# Designing a minibinder for an Rrf2 family regulator

The target is an Rrf2 family transcriptional regulator from Lachnospiraceae.

Target sequence: MIDSQKSAIGHEKSAIYIMKSTIAQQKYNEPSKANILKVYDVIEKNQIFGTRKIAEILDCSPSTARAVMTKLRDMEVVKAVNGKGKGKYVFID

Starting binder: SRREEIVERLERAFNKFLILMEMAKSKKEKEKIKKEFIEQLKEFRKEVKNDPELRELVLEIMIFALSQ

This is the structural model for those sequences.
């Protein structure tokens, strides 16, 4: 049986695939990538968190958790939360 | 569609970033290119906040850009 229509992929899906493939082909040294993505998946939109929560989520050292937080701040995907002590952040929408 | 428009603009910005980084001749120039691209990605993040697939893609691109 020949299914001539099952592989029709829209331009947007091809572009997404190409971008993901380009990134995957780059040999770049970002050891925290998986850790960043996991924290992003686990922390809820309005959840206030600090490095201790990151270490708990990742079951990792304090230094690894601080590196992850530094990356989140460098990407500007988190903002500081006032009135909850220093070192507390929430993800920006 | 709006989603297709966003993806096309994101692809164009991503490809421009790759070209500019390849052409850059100094660390100062590379840092400027990265900073400008991150600003663009923050705007894309706002546009795709309700689209899980695109939200993850933009984050992946941000991680990649900062590693360069």
């Amino acid at each position: 049986m020949i299914d001539s229509q099952k592989s029709a992929i829209g331009h947007e899906k091809s572009a997404i695939y190409i971008m993901k493939s380009t990134i995957a082909q780059q040999k770049y040294n970002e050891p925290s990538k998986a850790n960043i993505l996991k924290v992003y998946d686990v922390i809820e939109k309005n959840q206030i968190f600090g490095t201790r929560k990151i270490a708990e989520i990742l079951d990792c050292s304090p230094s690894t958790a601080r590196a992850v937080m530094t990356k989140l701040r460098d990407m500007e995907v988190v903002k500081a939360v006032n009135g909850k002590g220093k070192g507390k952040y929430v993800f920006i929408d | 569609s709006r989603r297709e428009e966003i993806v096309e603009r994101l692809e164009r910005a991503f490809n421009k970033f790759l070209i500019l980084m390849e052409m850059a001749k100094s660390k100062k120039e590379k840092e400027k290119i990265k900073k400008e691209f991150i600003e663009q990605l923050k705007e894309f993040r706002k546009e795709v906040k309700n689209d899980p697939e695109l939200r993850e893609l933009v984050l992946e691109i941000m991680i990649f850009a900062l590693s360069q």

All structures here are models, and every effect on binding is a prediction drawn from them, not a measurement.

## The surface around target M75

What happens if the binder changes I to M at position 38, in helix 2, and L to M at position 66, in helix 3? This variant is predicted to bind far better and becomes the current lead. Binder M38 reaches target M75, which I38 did not reliably do, while binder M66 keeps the leucine's contact with M75 and adds target D74. Long, flexible, nonpolar side chains probably fit well around this methionine, though the credit cannot be divided.

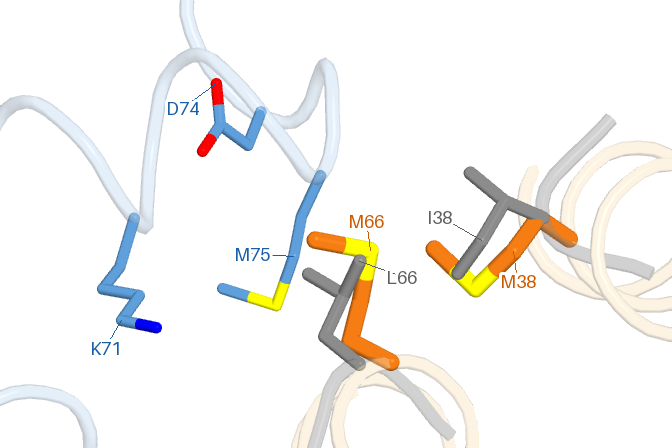
I to M at 38 and L to M at 66 near target K71, D74 and M75, with old side chains gray, new ones orange and target residues blue. Only one of the repeated predictions is pictured each time, with dashes for its possible hydrogen bonds; the text follows the consensus of the predictions, so the two can differ.

Can the same sites take charges, with M to R at position 38 and M to K at position 66? The variant falls behind the current lead in the prediction. Binder R38 loses target M75, and binder K66 keeps it but loses target D74. Charged tips likely suit this nonpolar spot poorly, so both methionines stay.

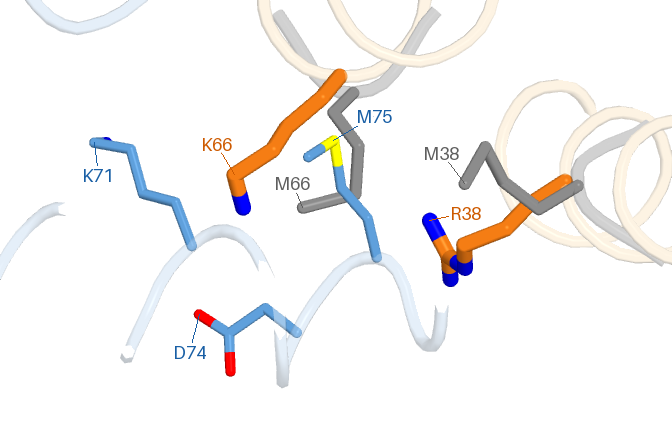
M to R at 38 and M to K at 66 beside target K71, D74 and M75.

## The end of helix 2 and the face of helix 3

How about R to L at position 45, in helix 2, with I to V at position 61, in helix 3? The pair is predicted to be tolerated, without gain, and is not kept. Binder R45 lay against target V77 and hydrogen-bonded to the backbone of target I92; leucine rests on target Y40 instead. Binder V61 still meets target I23, and new salt bridges to target D41 and D93 may offset the losses.

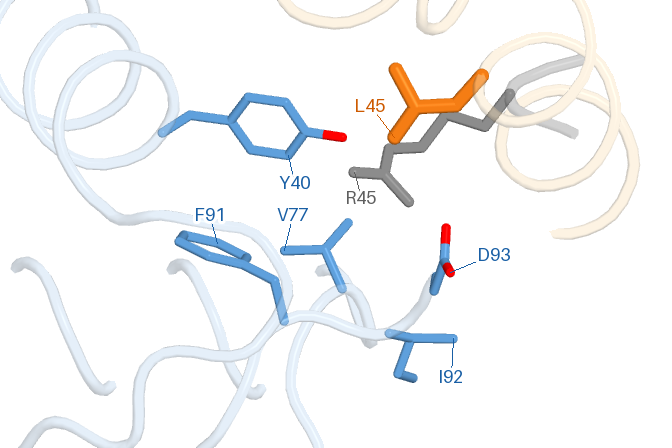
R to L at 45 among target Y40, V77, F91, I92 and D93.

What follows from E to F at position 60 and F to I at position 64, both in helix 3? The calculation strongly disfavors this variant. In the current lead, binder E60 forms salt bridges with target K20 and K33, and binder F64 lies against target I23, Q26 and Y28. The variant cannot be placed reliably on the target, so its contacts offer no explanation.

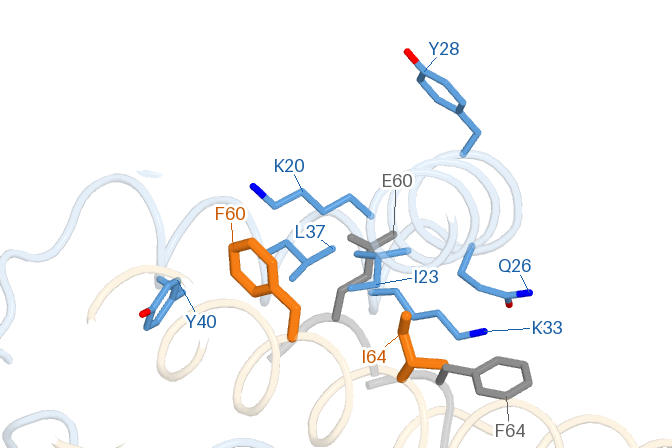
E to F at 60 and F to I at 64 near target K20, I23, Q26, Y28 and K33.

What about R to K at position 45, together with Q to E at position 68, the binder's last residue? By the model, this variant is much less likely to bind. Lysine keeps target V77 but loses the backbone hydrogen bond to target I92, and binder E68 gives up a faint contact with target Y28. Since the leucine variant lost that bond without harm, these contacts do not explain so large a drop.

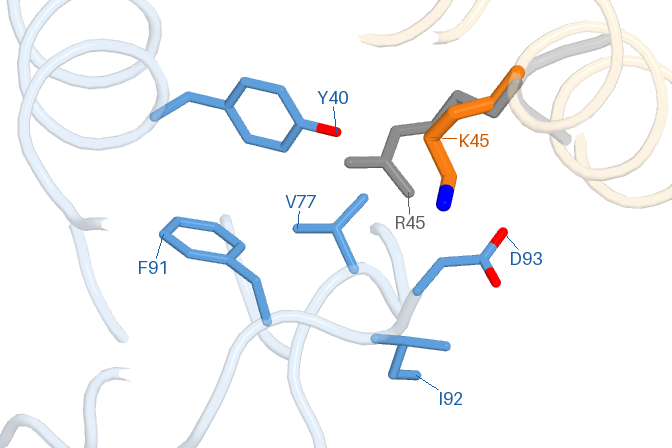
R to K at 45 near target V77 and I92.

Where do E to K at position 4, in helix 1, and L to K at position 59, in helix 3, leave the design? It comes out far behind in the prediction. Binder K4 removes a charge repulsion with target E12 but only grazes it. Binder L59 sat among target L37, Y40 and M75; lysine keeps Y40 and turns to hydrogen-bond with the backbone of target I92. Abandoning that nonpolar pocket is a plausible cost.

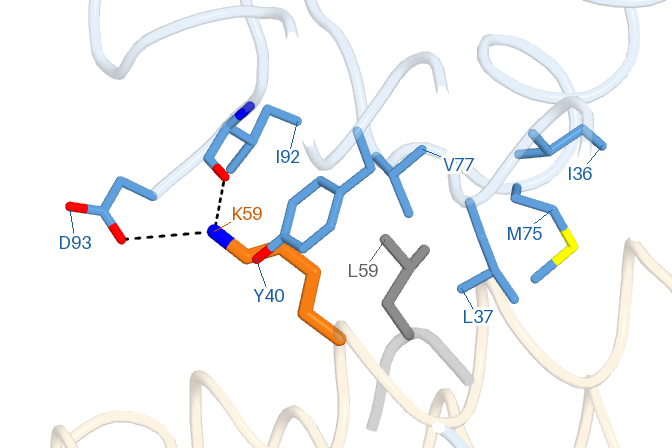
L to K at 59 among target L37, Y40, M75 and I92.

How does R to Q at position 45 fare alongside F to L at position 64? Predicted binding is about the same, and the current lead stands. Binder Q45 trades the arginine's contacts for a hydrogen bond to target Y40. Binder L64 touches target I23, Q26 and Y28 just as phenylalanine did, suggesting that a ring is optional there.

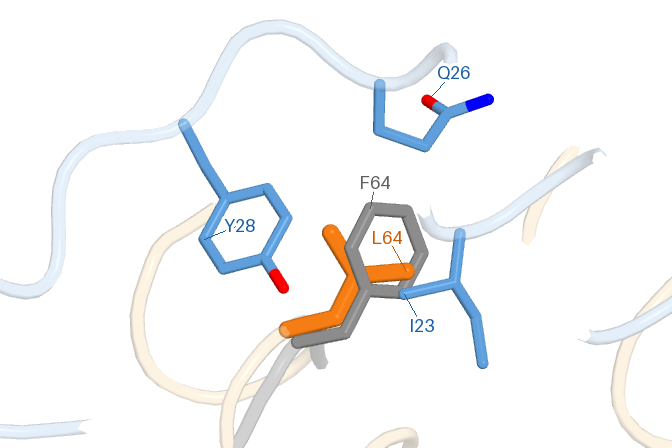
F to L at 64 against target I23, Q26 and Y28.

And if R to Q at position 45 is paired with I to F at position 63, in helix 3? This variant is predicted to bind far worse. Binder Q45 now only brushes target Y40 and V77. Binder F63 keeps target K33, I36, L37 and M75 but loses E30, and binder E60 loses its salt bridge to target K20. Because the glutamine was tolerated before, suspicion falls on the ring, which may be too bulky here.

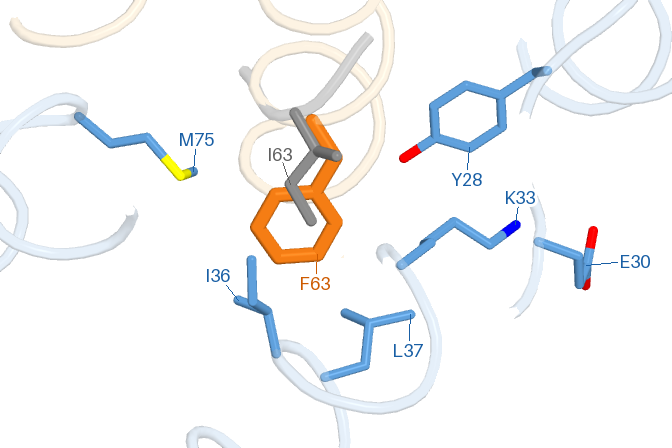
I to F at 63 near target E30, K33, I36, L37 and M75.

What comes of E to S at position 4 with R to F at position 45? The calculation favors this variant, which becomes the current lead. Binder S4 hydrogen-bonds to target E12, where the glutamate had put like charges together. Binder F45 gives up the arginine's hydrogen bond but lies against target V77, F91 and I92. Relief of repulsion and better nonpolar coverage may both contribute.

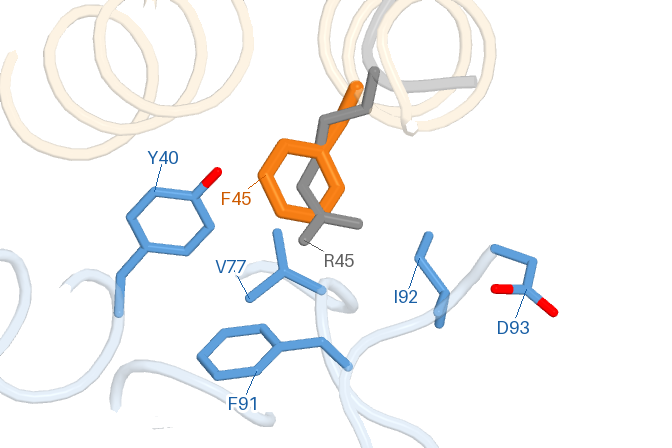
R to F at 45 near target V77, F91 and I92.

## The loop and the center of the interface

Does the loop after helix 2 respond to K to Y at position 49 and N to H at position 50? The prediction hardly moves, and neither substitution is kept. Binder Y49 retains target D93 and adds target K45, while binder H50 loses the asparagine's hydrogen bond to that lysine. The gain and loss may cancel.

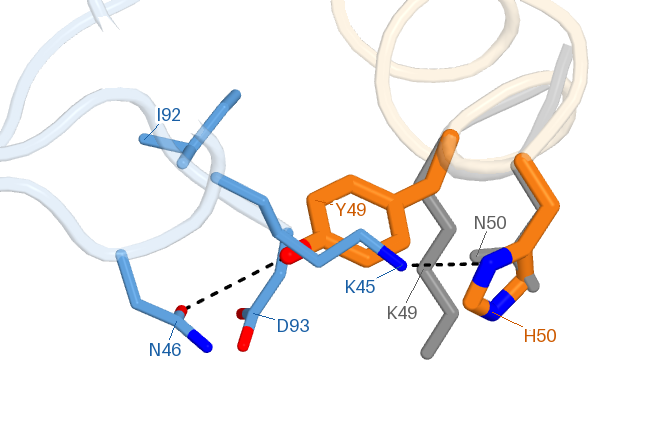
K to Y at 49 and N to H at 50 near target K45 and D93.

What do E to R at position 56 and L to F at position 59 do in helix 3? Together they are predicted to be advantageous, and both enter the current lead. Binder R56 stays against target Y40 and adds a salt bridge to target D41. Binder F59 keeps the leucine's contacts with target I36, L37, Y40, M75 and V77 and also reaches L72. The ring seems to fill the pocket more completely, with a complementary charge at the rim.

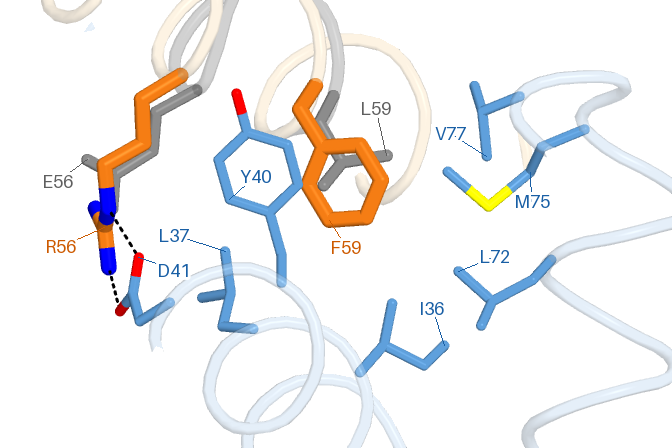
E to R at 56 and L to F at 59 near target L37, Y40, D41, L72 and M75.

Now what of F to Y at position 59 with E to R at position 60? The variant is predicted to bind much worse. Binder Y59 hydrogen-bonds to the backbone of target I36 but loses target L72 and V77, perhaps because its hydroxyl shifts the ring. Binder R60 touches target I23 and L37 as the glutamate did, but brings positive charge to a region with target K20 and K33. Either substitution could be responsible.

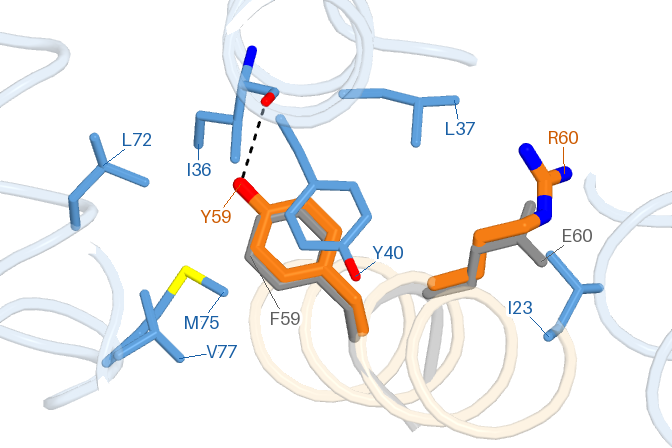
F to Y at 59 and E to R at 60 near target I23, I36, L37, L72 and V77.

Farther along helix 3, how do M to A at position 62 and M to F at position 66 compare? The calculation disfavors them. Binder M62 covered target M75 and V77, whereas alanine scarcely reaches M75. Binder F66 keeps target M75 and exchanges K71 for D74. The ring apparently cannot make up for the lost coverage, so the current lead keeps its methionines.

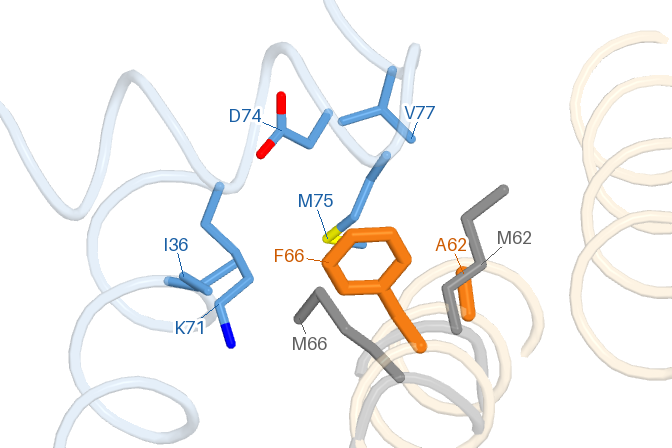
M to A at 62 and M to F at 66 near target K71, D74, M75 and V77.

## Helix 1 and the edges

What results from F to L at position 14, in helix 1, and L to E at position 54, in helix 3? The pair is predicted to be severely damaging. Binder F14 spanned target M19, T22 and I23; leucine instead meets A15, I16 and M19. Binder E54 loses the old contact with target I16, and binder S4 loses its hydrogen bonds to target E12. Weaker nonpolar anchoring probably lets the binder slide along this target helix.

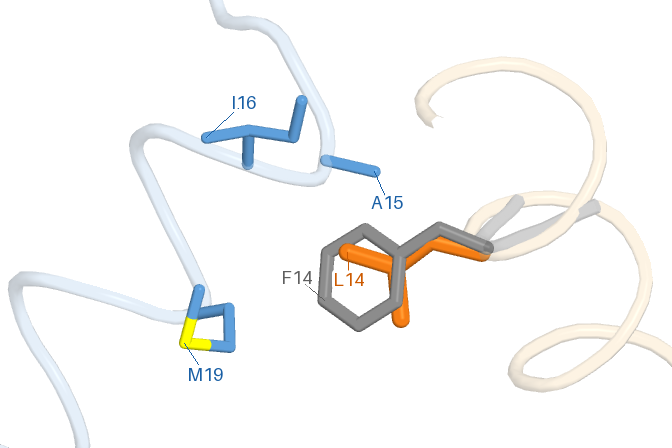
F to L at 14 near target A15, I16 and M19, with the old binder superimposed on the new pose.

Does anything change with E to M at position 8, in helix 1, and I to L at position 63? The variant comes out level in the prediction and is not carried forward. Binder M8 gains a contact with target H11. Binder L63 keeps target I36 and L37 and swaps K33 for M75, consistent with a site that accepts medium-sized aliphatic side chains.

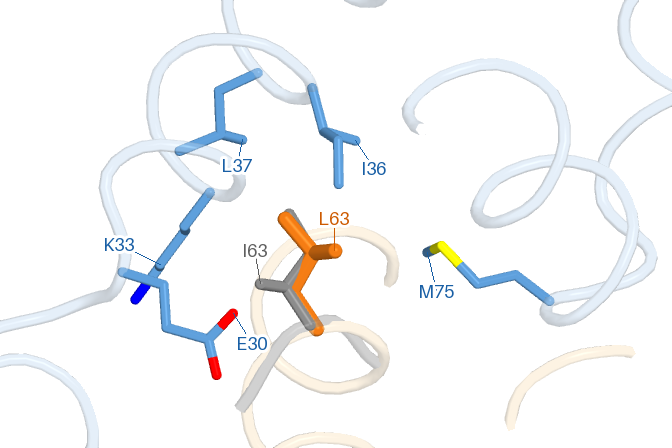
I to L at 63 near target K33, I36, L37 and M75.

How about K to Q at position 49 with S to E at position 67, at the end of helix 3? By the model, binding is about as likely as before, so the current lead remains. Binder Q49 still touches target D93. Binder E67 replaces the serine's hydrogen bond to target Q26 with a salt bridge to target K71, apparently an even exchange.

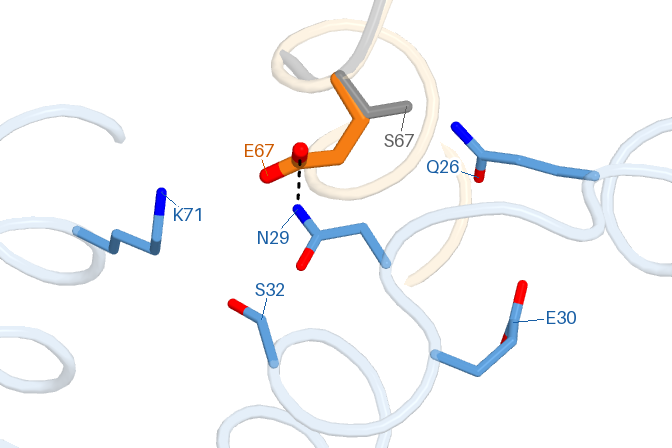
S to E at 67 near target Q26 and K71.

What happens with R to K at position 55, in helix 3, and S to D at position 67? This variant comes out behind in the prediction. Binder K55 loses the arginine's hydrogen bond to the backbone of target I92. Binder D67 loses target Q26 and finds no lasting partner. Both side chains may be too short to do what arginine and glutamate can.

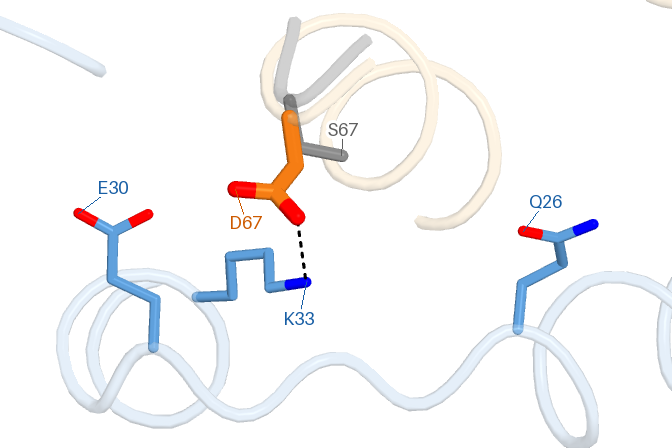
S to D at 67 near target Q26, E30 and K33.

And what about R to K at position 3, in helix 1, with K to E at position 49? The variant is predicted to bind worse. Binder K3 preserves the salt bridge to target E12. Binder E49 gains one with target K45 but puts negative charge beside target D93. That repulsion is the likelier cause, as the tyrosine and glutamine variants were tolerated.

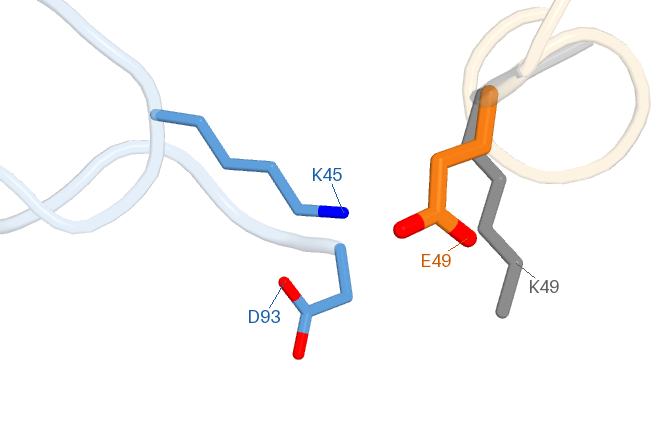
K to E at 49 near target K45 and D93.

## What this target wants

The best design carries S4, M38, F45, R56, F59 and M66, and is predicted to bind far better than the starting binder, with a confidently modeled interface.

Final binder: SRRSEIVERLERAFNKFLILMEMAKSKKEKEKIKKEFMEQLKEFFKEVKNDPELRRLVFEIMIFAMSQ

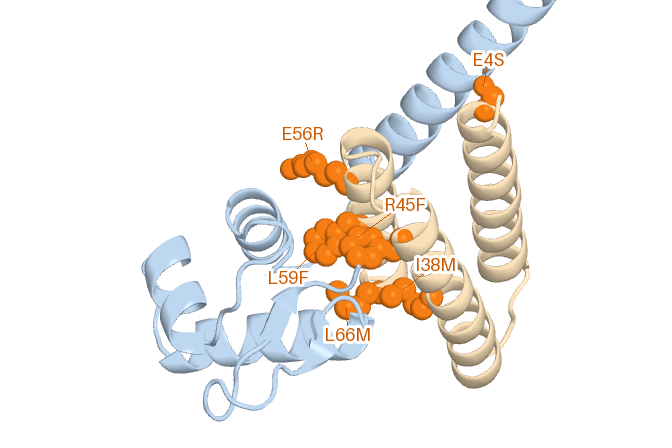
The whole final complex, with the target pale blue, the binder pale orange and side chains that differ from the start as orange spheres.

The predictions favor broad nonpolar coverage, although substitutions came in pairs and individual roles remain inferences. Binder F59 fills the pocket of target I36, L37, Y40, L72, M75 and V77, with F45 nearby on target Y40, V77 and I92. Binder methionines at 38, 62 and 66 surround target M75, and position 63 takes isoleucine or leucine. Binder F14 and L54 hold the target helix running through I16, M19 and I23, while position 64 accepts phenylalanine or leucine.

Around this core, the predictions favor matched polar partners: binder R3 and S4 for target E12, R56 for target D41, R55 for the backbone of target I92, and S67 or E67 for target Q26 or K71, respectively. Binder position 60 is best left as glutamate.

The calculations argue against charges at binder positions 38, 54, 59 and 66, a hydroxyl on the ring at 59, a ring at 63, smaller side chains at 14 and 62, and an acid at 49 facing target D93.